# Design review: a minibinder for limonene-1,2-epoxide hydrolase

The target was limonene-1,2-epoxide hydrolase from Dokdonia.

Target sequence, possibly a single domain of the protein: MNVIEKFYKAFQEGNASGMTACYDDNIVFSDPAFGELQGNRAKAMWHMLIERSNGAMTIAYSDVQVSGNTATAKWTAHYTYGPKKRKVVNHVQAAFALKDGKIIAHHDTFDMYTWSKQALGTPGLLLGWTGFMRNKIQQKTNGLLDAYMRRNSSKNYQAI

Starting binder sequence: PSLAERLLLKTMDEYLDTNDEYMELARKNPEGGEDAEKKEKEDPKKVTILEIILFILIFAVAAQ

Here is the predicted structure of the unmutated complex.
């Protein structure tokens, strides 16, 4: 089982440590919701998301392709969000750079407007295509991550 | 920034916070409980009110 499949199997099992064990210590991660995250901050983000999902998120992945030191995959997340229990299905395209059996770069892309329409109701529909909403979401997600890391300042997210 | 713009920013922050507070309470109380049940009843109403306010503010800002 290649490192990409190990990563997504851990994700499906809600095993954040299994996911981050696939990452190099100097990992560079990016996606539309957080922007760019590096190292321990990127690892902490997966721990936070798994913890916040509390087992209520269903992950599927497909089309894992590994070629030399690069890889791609597709994955989806199914969950409900917020007090109105809005259904979210997020379709993600992933790209990876590999070195020594570890992931050294990980870039996820997905449609932030589609996410905003699903998760945030009418405000998401009206503003979700704008840079204003994208910036607000990114500020919120990074603020949550900052708070998470302060509460867990002694935690080693690289542990296996 | 105009009054309408300042209110839009503040109201959007409250909207995002309300959605996130529900998710955090649900995480801490997976079997429910009094706090989670109260949030489940009150937060959808709060979200609806905030959506109406945001709708009004979006059009107020657009009209400037």
């Amino acid at each position: 089982m290649n490192v990409i499949e190990k990563f997504y199997k851990a994700f499906q099992e809600g095993n954040a440590s299994g996911m981050t064990a696939c990452y190099d210590d100097n990992i560079v991660f990016s996606d539309p919701a957080f922007g760019e995250l590096q190292g321990n901050r990127a690892k902490a983000m997966w721990h936070m998301l798994i913890e916040r999902s509390n087992g209520a998120m269903t992950i599927a992945y497909s089309d894992v392709q590994v070629s030399g030191n690069t890889a791609t995959a597709k994955w989806t997340a199914h969950y409900t969000y917020g007090p109105k229990k809005r259904k979210v299905v997020n379709h993600v395209q992933a790209a990876f750079a590999l070195k020594d059996g570890k992931i050294i770069a990980h870039h996820d892309t997905f449609d932030m407007y589609t996410w905003s329409k699903q998760a945030l109701g009418t405000p998401g529909l009206l503003l979700g295509w704008t840079g204003f909403m994208r910036n607000k979401i990114q500020q919120k997600t990074n603020g949550l991550l900052d708070a998470y890391m302060r509460r867990n300042s002694s935690k080693n997210y690289q542990a296996i | 920034p105009s009054l309408a713009e300042r209110l839009l920013l503040k109201t959007m922050d409250e909207y995002l916070d309300t959605n996130d507070e529900y998710m955090e309470l649900a995480r801490k109380n997976p079997e429910g409980g009094e706090d989670a049940e109260k949030k489940e009843k009150e937060d959808p109403k709060k979200v609806t009110i905030l959506e109406i306010i945001l709708f009004i503010l979006i059009f107020a800002v657009a009209a400037q």

All structures and binding outcomes here were predicted by computation, and none was measured.

## 1. Tyr15→Phe

The starting design served as the first template, the best design so far against which a mutant was judged. Its Tyr15, in helix 1, hydrogen-bonded to the backbone of target Leu120 and lay against Leu120 and Pro123. Swapping in Phe was predicted to leave the design a far weaker binder of the target.

The mutant could not be placed on the target with confidence. Since Phe differs from Tyr only by the hydroxyl, the backbone hydrogen bond was probably an important anchor. Tyr15 stayed.

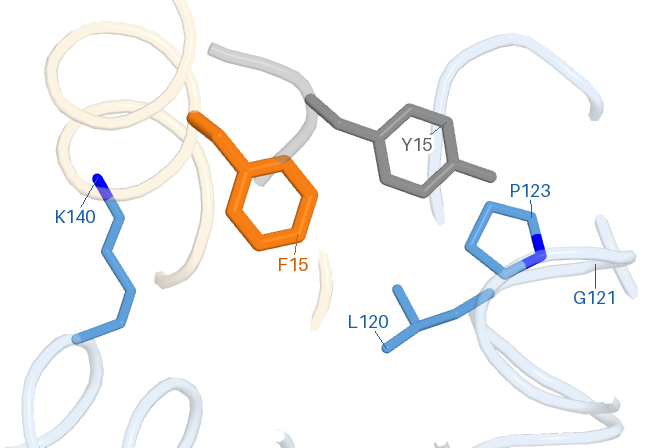
Tyr15→Phe, overlaid on the template's pose, with the old side chain gray, the new one orange, and target Leu120, Gly121, Pro123 and Lys140 blue. Dashes in these pictures mark polar contacts in a single prediction; the description keeps to bonds found in a majority of the models.

## 2. Glu40→Lys

Glu40, in the binder's helix 2, formed a salt bridge with target Lys85. With Lys there instead, the binder was predicted to bind the target much as before.

Lys40 found no lasting partner, and binder Asn19 and Asp43 lost touch with target Tyr81 and Pro83, respectively. Tolerance of a charge reversal suggested that the bridge contributed little, as is common for ion pairs exposed to water. The template was unchanged.

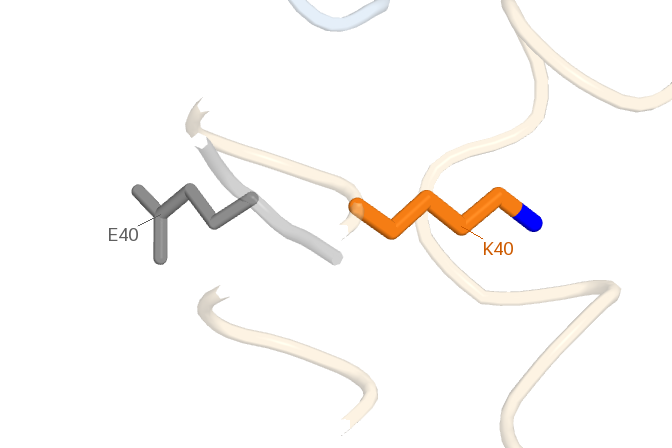
Glu40→Lys, with the old binder overlaid on the new pose and no target residue near enough to draw.

## 3. Pro44→Val

Binder Pro44, in helix 2, rested against Pro83 in a target loop. Given Val at this position, the mutant was expected to surpass the template in binding the target.

Val44 reached both Pro83 and Lys84 of the target, although binder Leu16 lost contact with target Lys136. The gain may have come from covering more of the loop, or from replacing a proline, which cannot donate a helical backbone hydrogen bond. Val44 was carried forward.

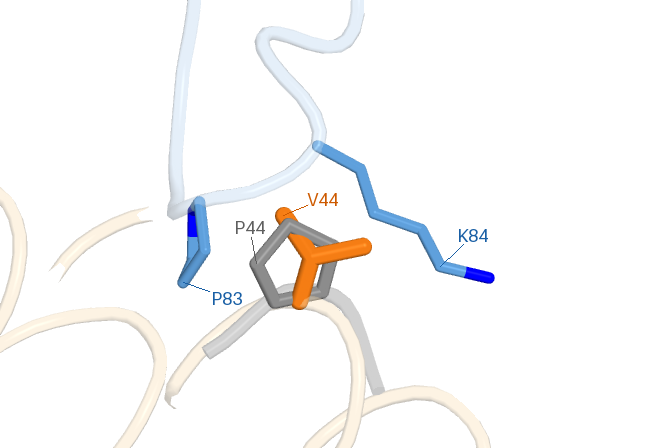
Pro44→Val beside target Pro83 and Lys84.

## 4. Phe55→Val

Further along helix 2, binder Phe55 leaned on target Leu126. Swapping in Val was predicted to make the design a stronger binder.

Val55 touched target Thr122 as well as Leu126, while binder Tyr15 lost its contact with target Pro123. A compact nonpolar side chain may have fitted this end of the target helix more easily than an aromatic ring. This mutant became the template.

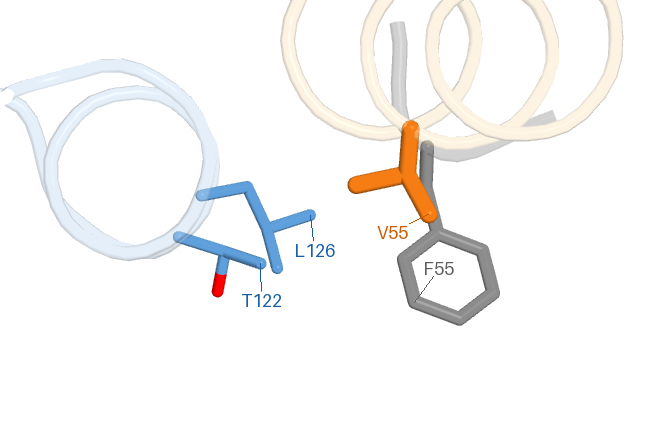
Phe55→Val with target Thr122 and Leu126.

## 5. Leu54→Trp

The neighbouring binder residue, Leu54, sat against target Pro123. If given Trp here, the binder was expected to bind the target far worse.

Trp54 kept Pro123 and extended to target Leu127 and Met133, and binder Met12 gained target Lys136. However, binder Val55 lost target Leu126, and binder Arg27 lost its contact with target Arg52 and a backbone hydrogen bond with target Asn54. The bulky indole may have shifted the whole binder, adding local contacts at the expense of the wider fit. Leu54 was retained.

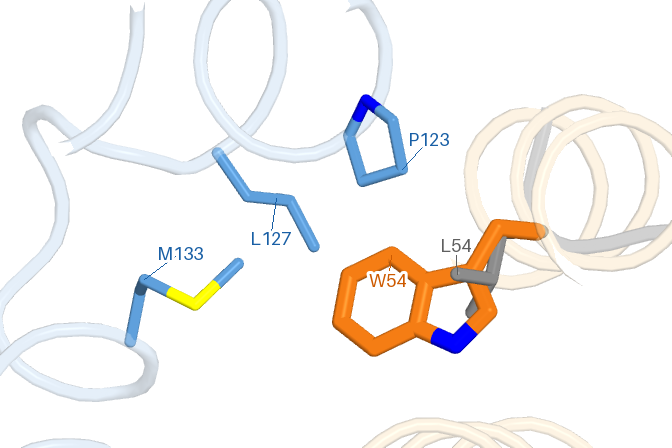
Leu54→Trp with target Pro123, Leu127 and Met133.

## 6. Asp43→Leu

Binder Asp43, in helix 2, lay against target Pro83. Given Leu in its place, the mutant was predicted to outdo the template in binding.

Leu43 touched the same proline, while binder Asn19 lost target Gly82 and binder Val44 lost target Lys84. The benefit therefore seemed to lie in the kind of contact: a hydrocarbon side chain suits a proline ring better than a carboxylate does. Leucine's greater preference for helices may also have helped. Leu43 joined the template.

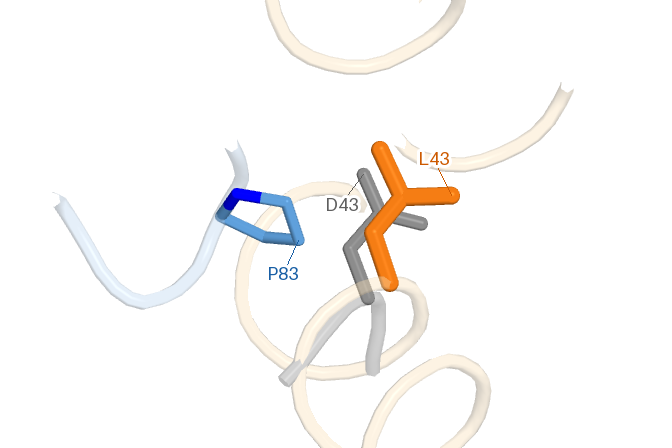
Asp43→Leu next to target Pro83.

## 7. Asp17→His

Binder Asp17, in helix 1, made a salt bridge with target Lys140. Swapping in His left the design, by prediction, about as good a binder as the template.

His17 only grazed Lys140, and binder Met12 picked up target Lys136. Either the bridge was worth little or the new contact offset its loss. The swap was not kept.

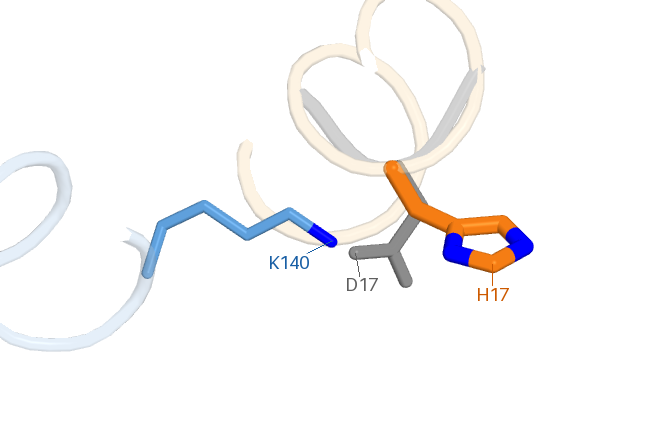
Asp17→His near target Lys140.

## 8. Tyr22→Thr

Binder Tyr22, in helix 1, covered Gly82 and Pro83 of the target loop. With Thr substituted, the binder was predicted to bind the target worse.

Thr22 touched the same residues. Binder Tyr15 gained target Pro123 and binder Asn19 gained target Gly82 and Pro83, but binder Arg27 and Val55 lost target Asn54 and Leu126, respectively. A short, β-branched side chain probably covered the loop less fully and suited the helix less well. Tyr22 stayed.

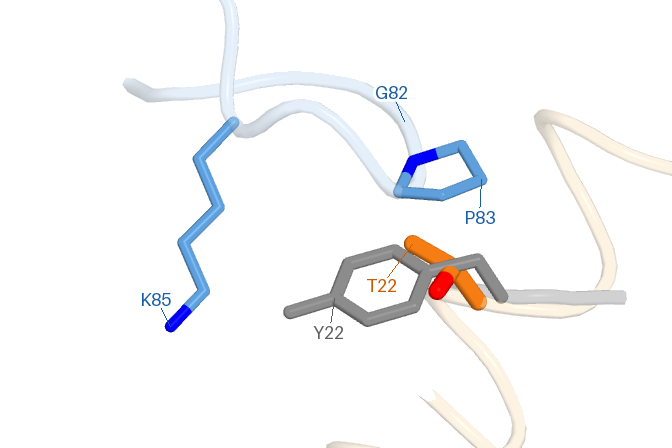
Tyr22→Thr with target Gly82, Pro83 and Lys85.

## 9. Asp17→Ala

Binder Asp17, still paired with target Lys140, was next cut back to a methyl group. Given Ala, the mutant was expected to roughly equal the template in binding.

Ala17 made only marginal contact with Lys140, and nothing else changed at the interface. Together with the His mutant, this suggested that the salt bridge was dispensable. The template kept Asp17.

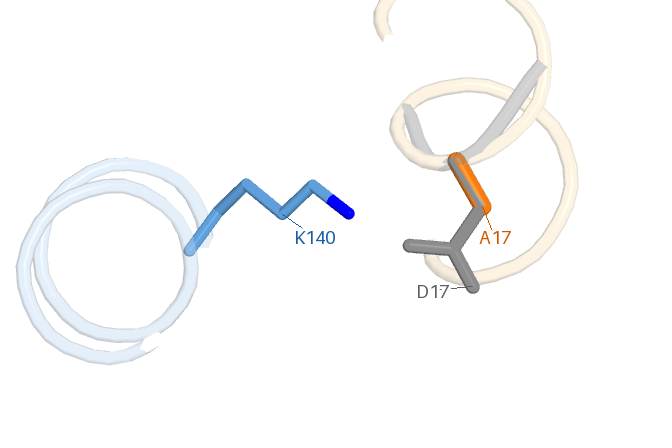
Asp17→Ala near target Lys140.

## 10. Leu43→Tyr

The binder's recently adopted Leu43 rested on target Pro83. Swapping in Tyr was predicted to give a binder of about the same strength.

Tyr43 stayed on Pro83, binder Val44 regained target Lys84, and binder Val55 lost target Leu126. The proline apparently accepted an aliphatic or an aromatic partner, with no reward for extra size. Leu43 remained.

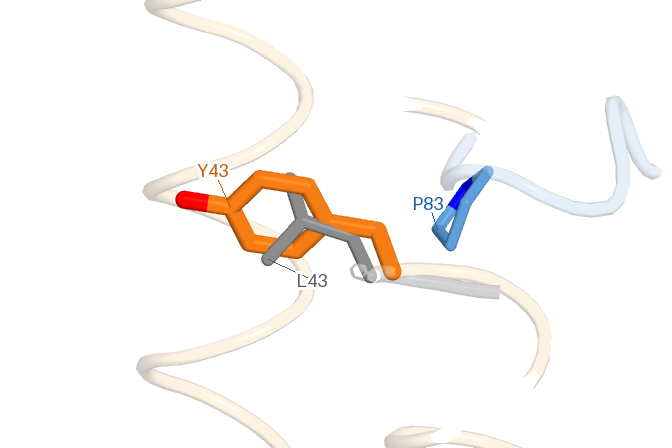
Leu43→Tyr next to target Pro83.

## 11. Leu54→Lys

This swap put a charge at binder Leu54, a nonpolar partner of target Pro123. If given Lys, the binder was expected to bind far less well.

Lys54 hydrogen-bonded to the backbone of target Leu120 in place of the Pro123 contact. Binder Glu51 also lost Pro123, and binder Val55 lost target Thr122 and Leu126, although binder Leu8 and Asn19 gained target Trp129 and Gly82, respectively. The hydrogen bond probably could not repay the lost packing and the cost of drawing a charge out of water. With the Trp mutant, this pointed to a need for a medium-sized nonpolar residue, and Leu54 stayed.

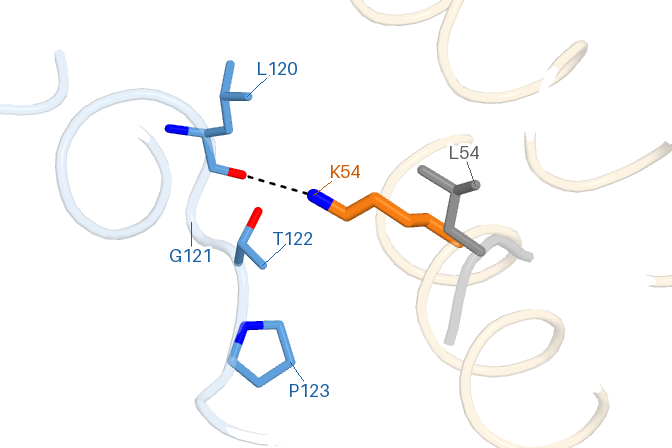
Leu54→Lys with target Leu120, Gly121, Thr122 and Pro123.

## 12. Glu24→Arg

Binder Glu24, in helix 1, had bridged to target Arg52 in the starting design but had no consistent partner in the current template. Given Arg, the mutant was expected to fall short of the template in binding.

Arg24 just brushed Arg52. Binder Tyr15 gained target Pro123, and binder Val55 lost target Leu126. Repulsion between the arginines was a plausible cause, since charges interact without close contact. Glu24 was retained.

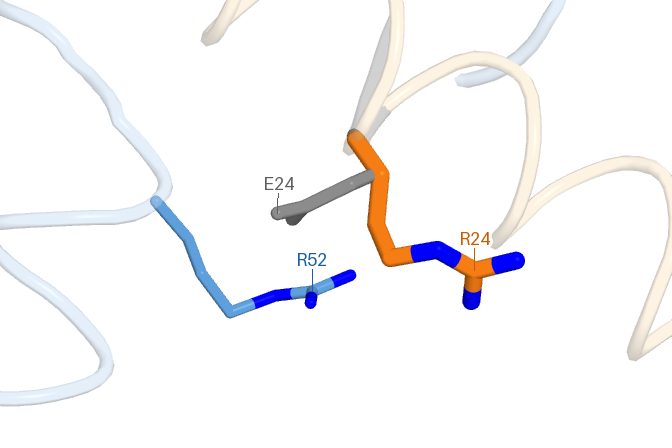
Glu24→Arg near target Arg52.

## 13. Met12→Leu, Asp20→Gln, Tyr22→Met and Met23→Gln

These swaps all lay in the binder's helix 1. Met12 touched target Phe132 and Met133, while Asp20 bridged to target Arg52 and Lys140 and touched Leu144. Tyr22 covered target Gly82 and Pro83, and Met23 met target Tyr81. Swapping in all four was predicted to leave an about equally good binder.

Leu12 added target Leu127. Gln20 kept Leu144 but traded the salt bridges for a backbone hydrogen bond with Arg52. Met22 preserved the loop contacts, and Gln23 added a hydrogen bond to the Gly82 backbone. Gains and losses may have cancelled, so no single swap could be called neutral. None was carried forward.

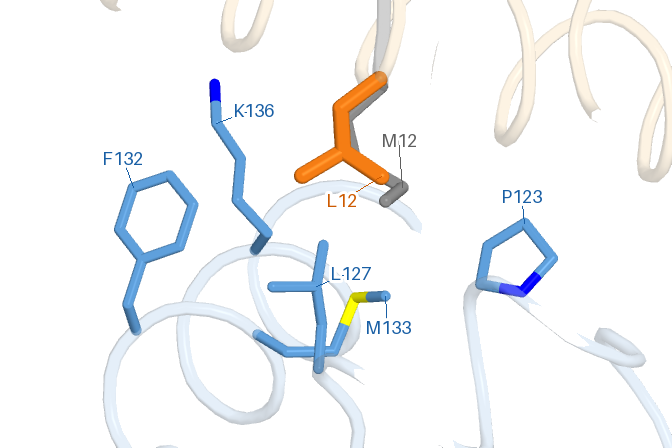
Met12→Leu with target Pro123, Leu127, Phe132, Met133 and Lys136.

## 14. Leu9→Ser, Tyr15→Phe, Ala36→Val and Ile53→Leu

In the binder's helix 1, Leu9 touched target Phe132 and Tyr15 hydrogen-bonded to the backbone of target Leu120. Ala36 and Ile53, in helix 2, had no regular target contact. With these four swaps, the binder was predicted to bind far worse.

Ser9 kept Phe132 and hydrogen-bonded to target Lys136, while Val36 and Leu53 remained unengaged. Phe15 still touched Leu120 but lacked the hydrogen bond, and binder Leu16 lost Leu120. Tyr15→Phe was the likeliest cause, given its effect alone in mutant 1, though the others may have contributed. The template stood.

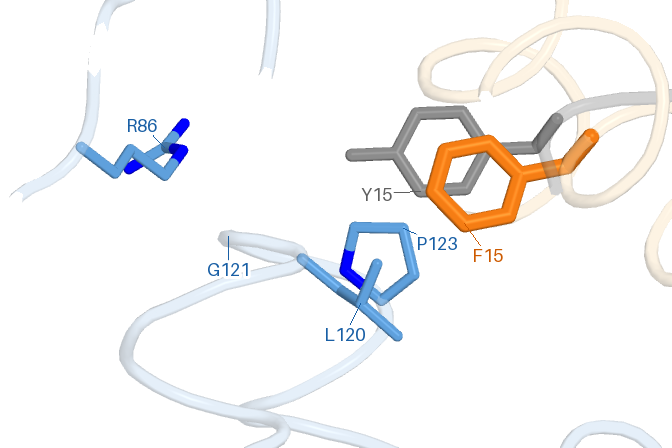
Tyr15→Phe with target Arg86, Leu120, Gly121 and Pro123.

## 15. Leu9→Ile, Asp13→Ile, Glu40→Trp and Val55→Arg

In helix 1, binder Leu9 touched target Phe132 and binder Asp13 bridged to target Lys136. In helix 2, binder Glu40 bridged to target Lys85 and binder Val55 met target Thr122 and Leu126. Given these swaps, the mutant was expected to trail the template in binding.

Ile9 kept Phe132, and Trp40 lay against target Pro83 and Lys85, hydrogen-bonding to the Pro83 backbone. Neither Ile13 nor Arg55 held on to the target. Losing the Lys136 bridge or the nonpolar contact at position 55 could have explained the decline, but neither swap was tried alone. All four were dropped.

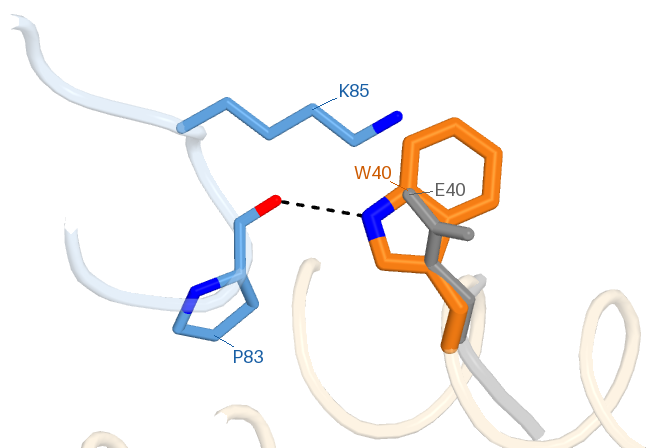
Glu40→Trp with target Pro83 and Lys85.

## 16. Leu9→Ser, Met12→Leu, Asn19→Gln and Met23→Glu

Along the binder's helix 1, Leu9 touched target Phe132, Met12 touched target Phe132 and Met133, and Asn19 and Met23 both met target Tyr81. Swapping in this set was predicted to yield a stronger binder.

Each position kept its partners and added to them. Ser9 hydrogen-bonded to target Lys136, which Leu12 also reached. Gln19 extended to target Leu120, and Glu23 hydrogen-bonded to the backbone of target Gly82. Elsewhere, binder Tyr15 regained target Pro123 and binder Val55 lost target Leu126.

Adding polar bonds while preserving packing may have helped, but no swap could be credited individually. Ser9, Leu12 and a similar bond to Gly82 had each appeared in mutants that brought no gain. All four swaps entered the template.

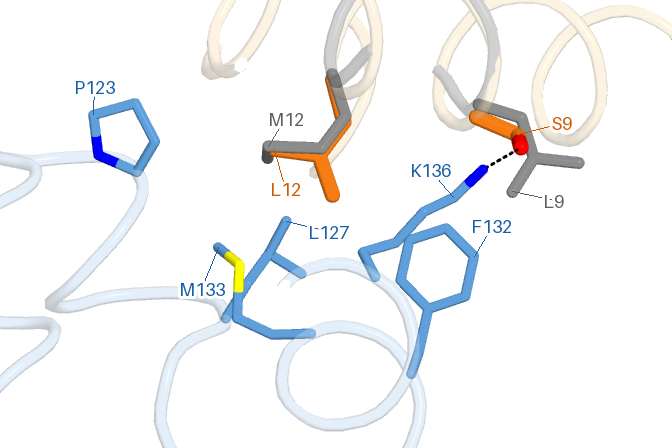
Met12→Leu and Leu9→Ser with target Pro123, Leu127, Phe132, Met133 and Lys136.

## 17. Asp17→His, Arg27→Lys, Leu43→Asp and Glu51→Ala

In helix 1, binder Asp17 bridged to target Lys140 and binder Arg27 to target Glu51. In helix 2, binder Leu43 touched target Pro83, and the binder's own Glu51 bridged to target Lys84 and Arg86 while touching Pro123. If given all four swaps, the binder was expected to bind far worse.

No reliable arrangement of the complex emerged, so new contacts could not explain the result. His17 had been tolerated alone, whereas Asp43 had ranked below Leu. Removing the salt bridges of binder Glu51 plausibly added to the loss, but that swap and Arg27→Lys were never isolated. The template was kept.

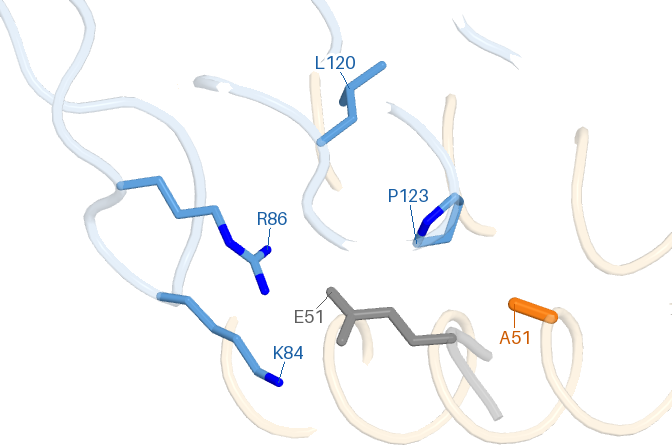
Binder Glu51→Ala, overlaid on the template's pose, with target Lys84, Arg86, Leu120 and Pro123.

## The final design and the target's preferences

Mutant 16 ranked highest, with predicted binding far better than the start's and a confidently modelled interface. It carried Leu9→Ser, Met12→Leu, Asn19→Gln, Met23→Glu, Asp43→Leu, Pro44→Val and Phe55→Val.

Final sequence: PSLAERLLSKTLDEYLDTQDEYEELARKNPEGGEDAEKKEKELVKKVTILEIILVILIFAVAAQ

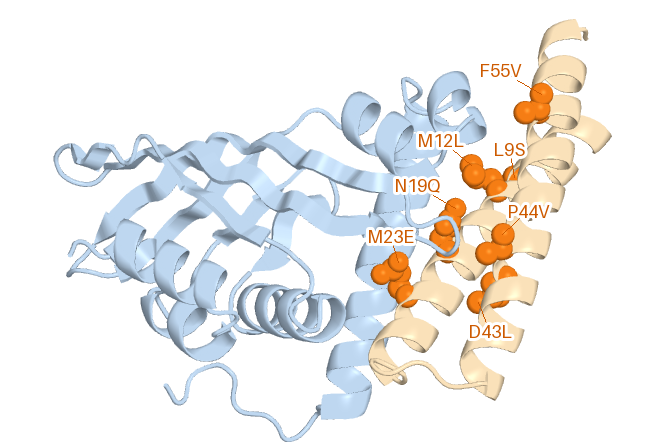
The final complex, with the target pale blue, the binder pale orange, and side chains that differ from the start as orange spheres.

The predictions most clearly favored a close fit around target Leu120 and Pro123. There, binder position 15 needed Tyr, apparently for its hydroxyl, position 54 suited a medium-sized nonpolar Leu, and position 55 did better with compact Val than with Phe. At the target loop around Pro83, they favored Leu or Tyr at binder position 43, Val at 44 and a sizeable side chain such as Tyr at 22. Binder Ser9, Leu12, Gln19 and Glu23 were favored as a group.

The modelled salt bridges differed in value. Those from binder Asp17 and Glu40 could each be lost at little cost. Those from binder Asp13 to target Lys136, binder Arg27 to target Glu51, and binder Glu51 to target Lys84 and Arg86 looked safer to keep, though only combined swaps tested them. The predictions argued against Phe at binder position 15, Thr at 22, Arg at 24, a return to Asp at 43, and either great bulk or a positive charge at 54, even when such a swap added contacts.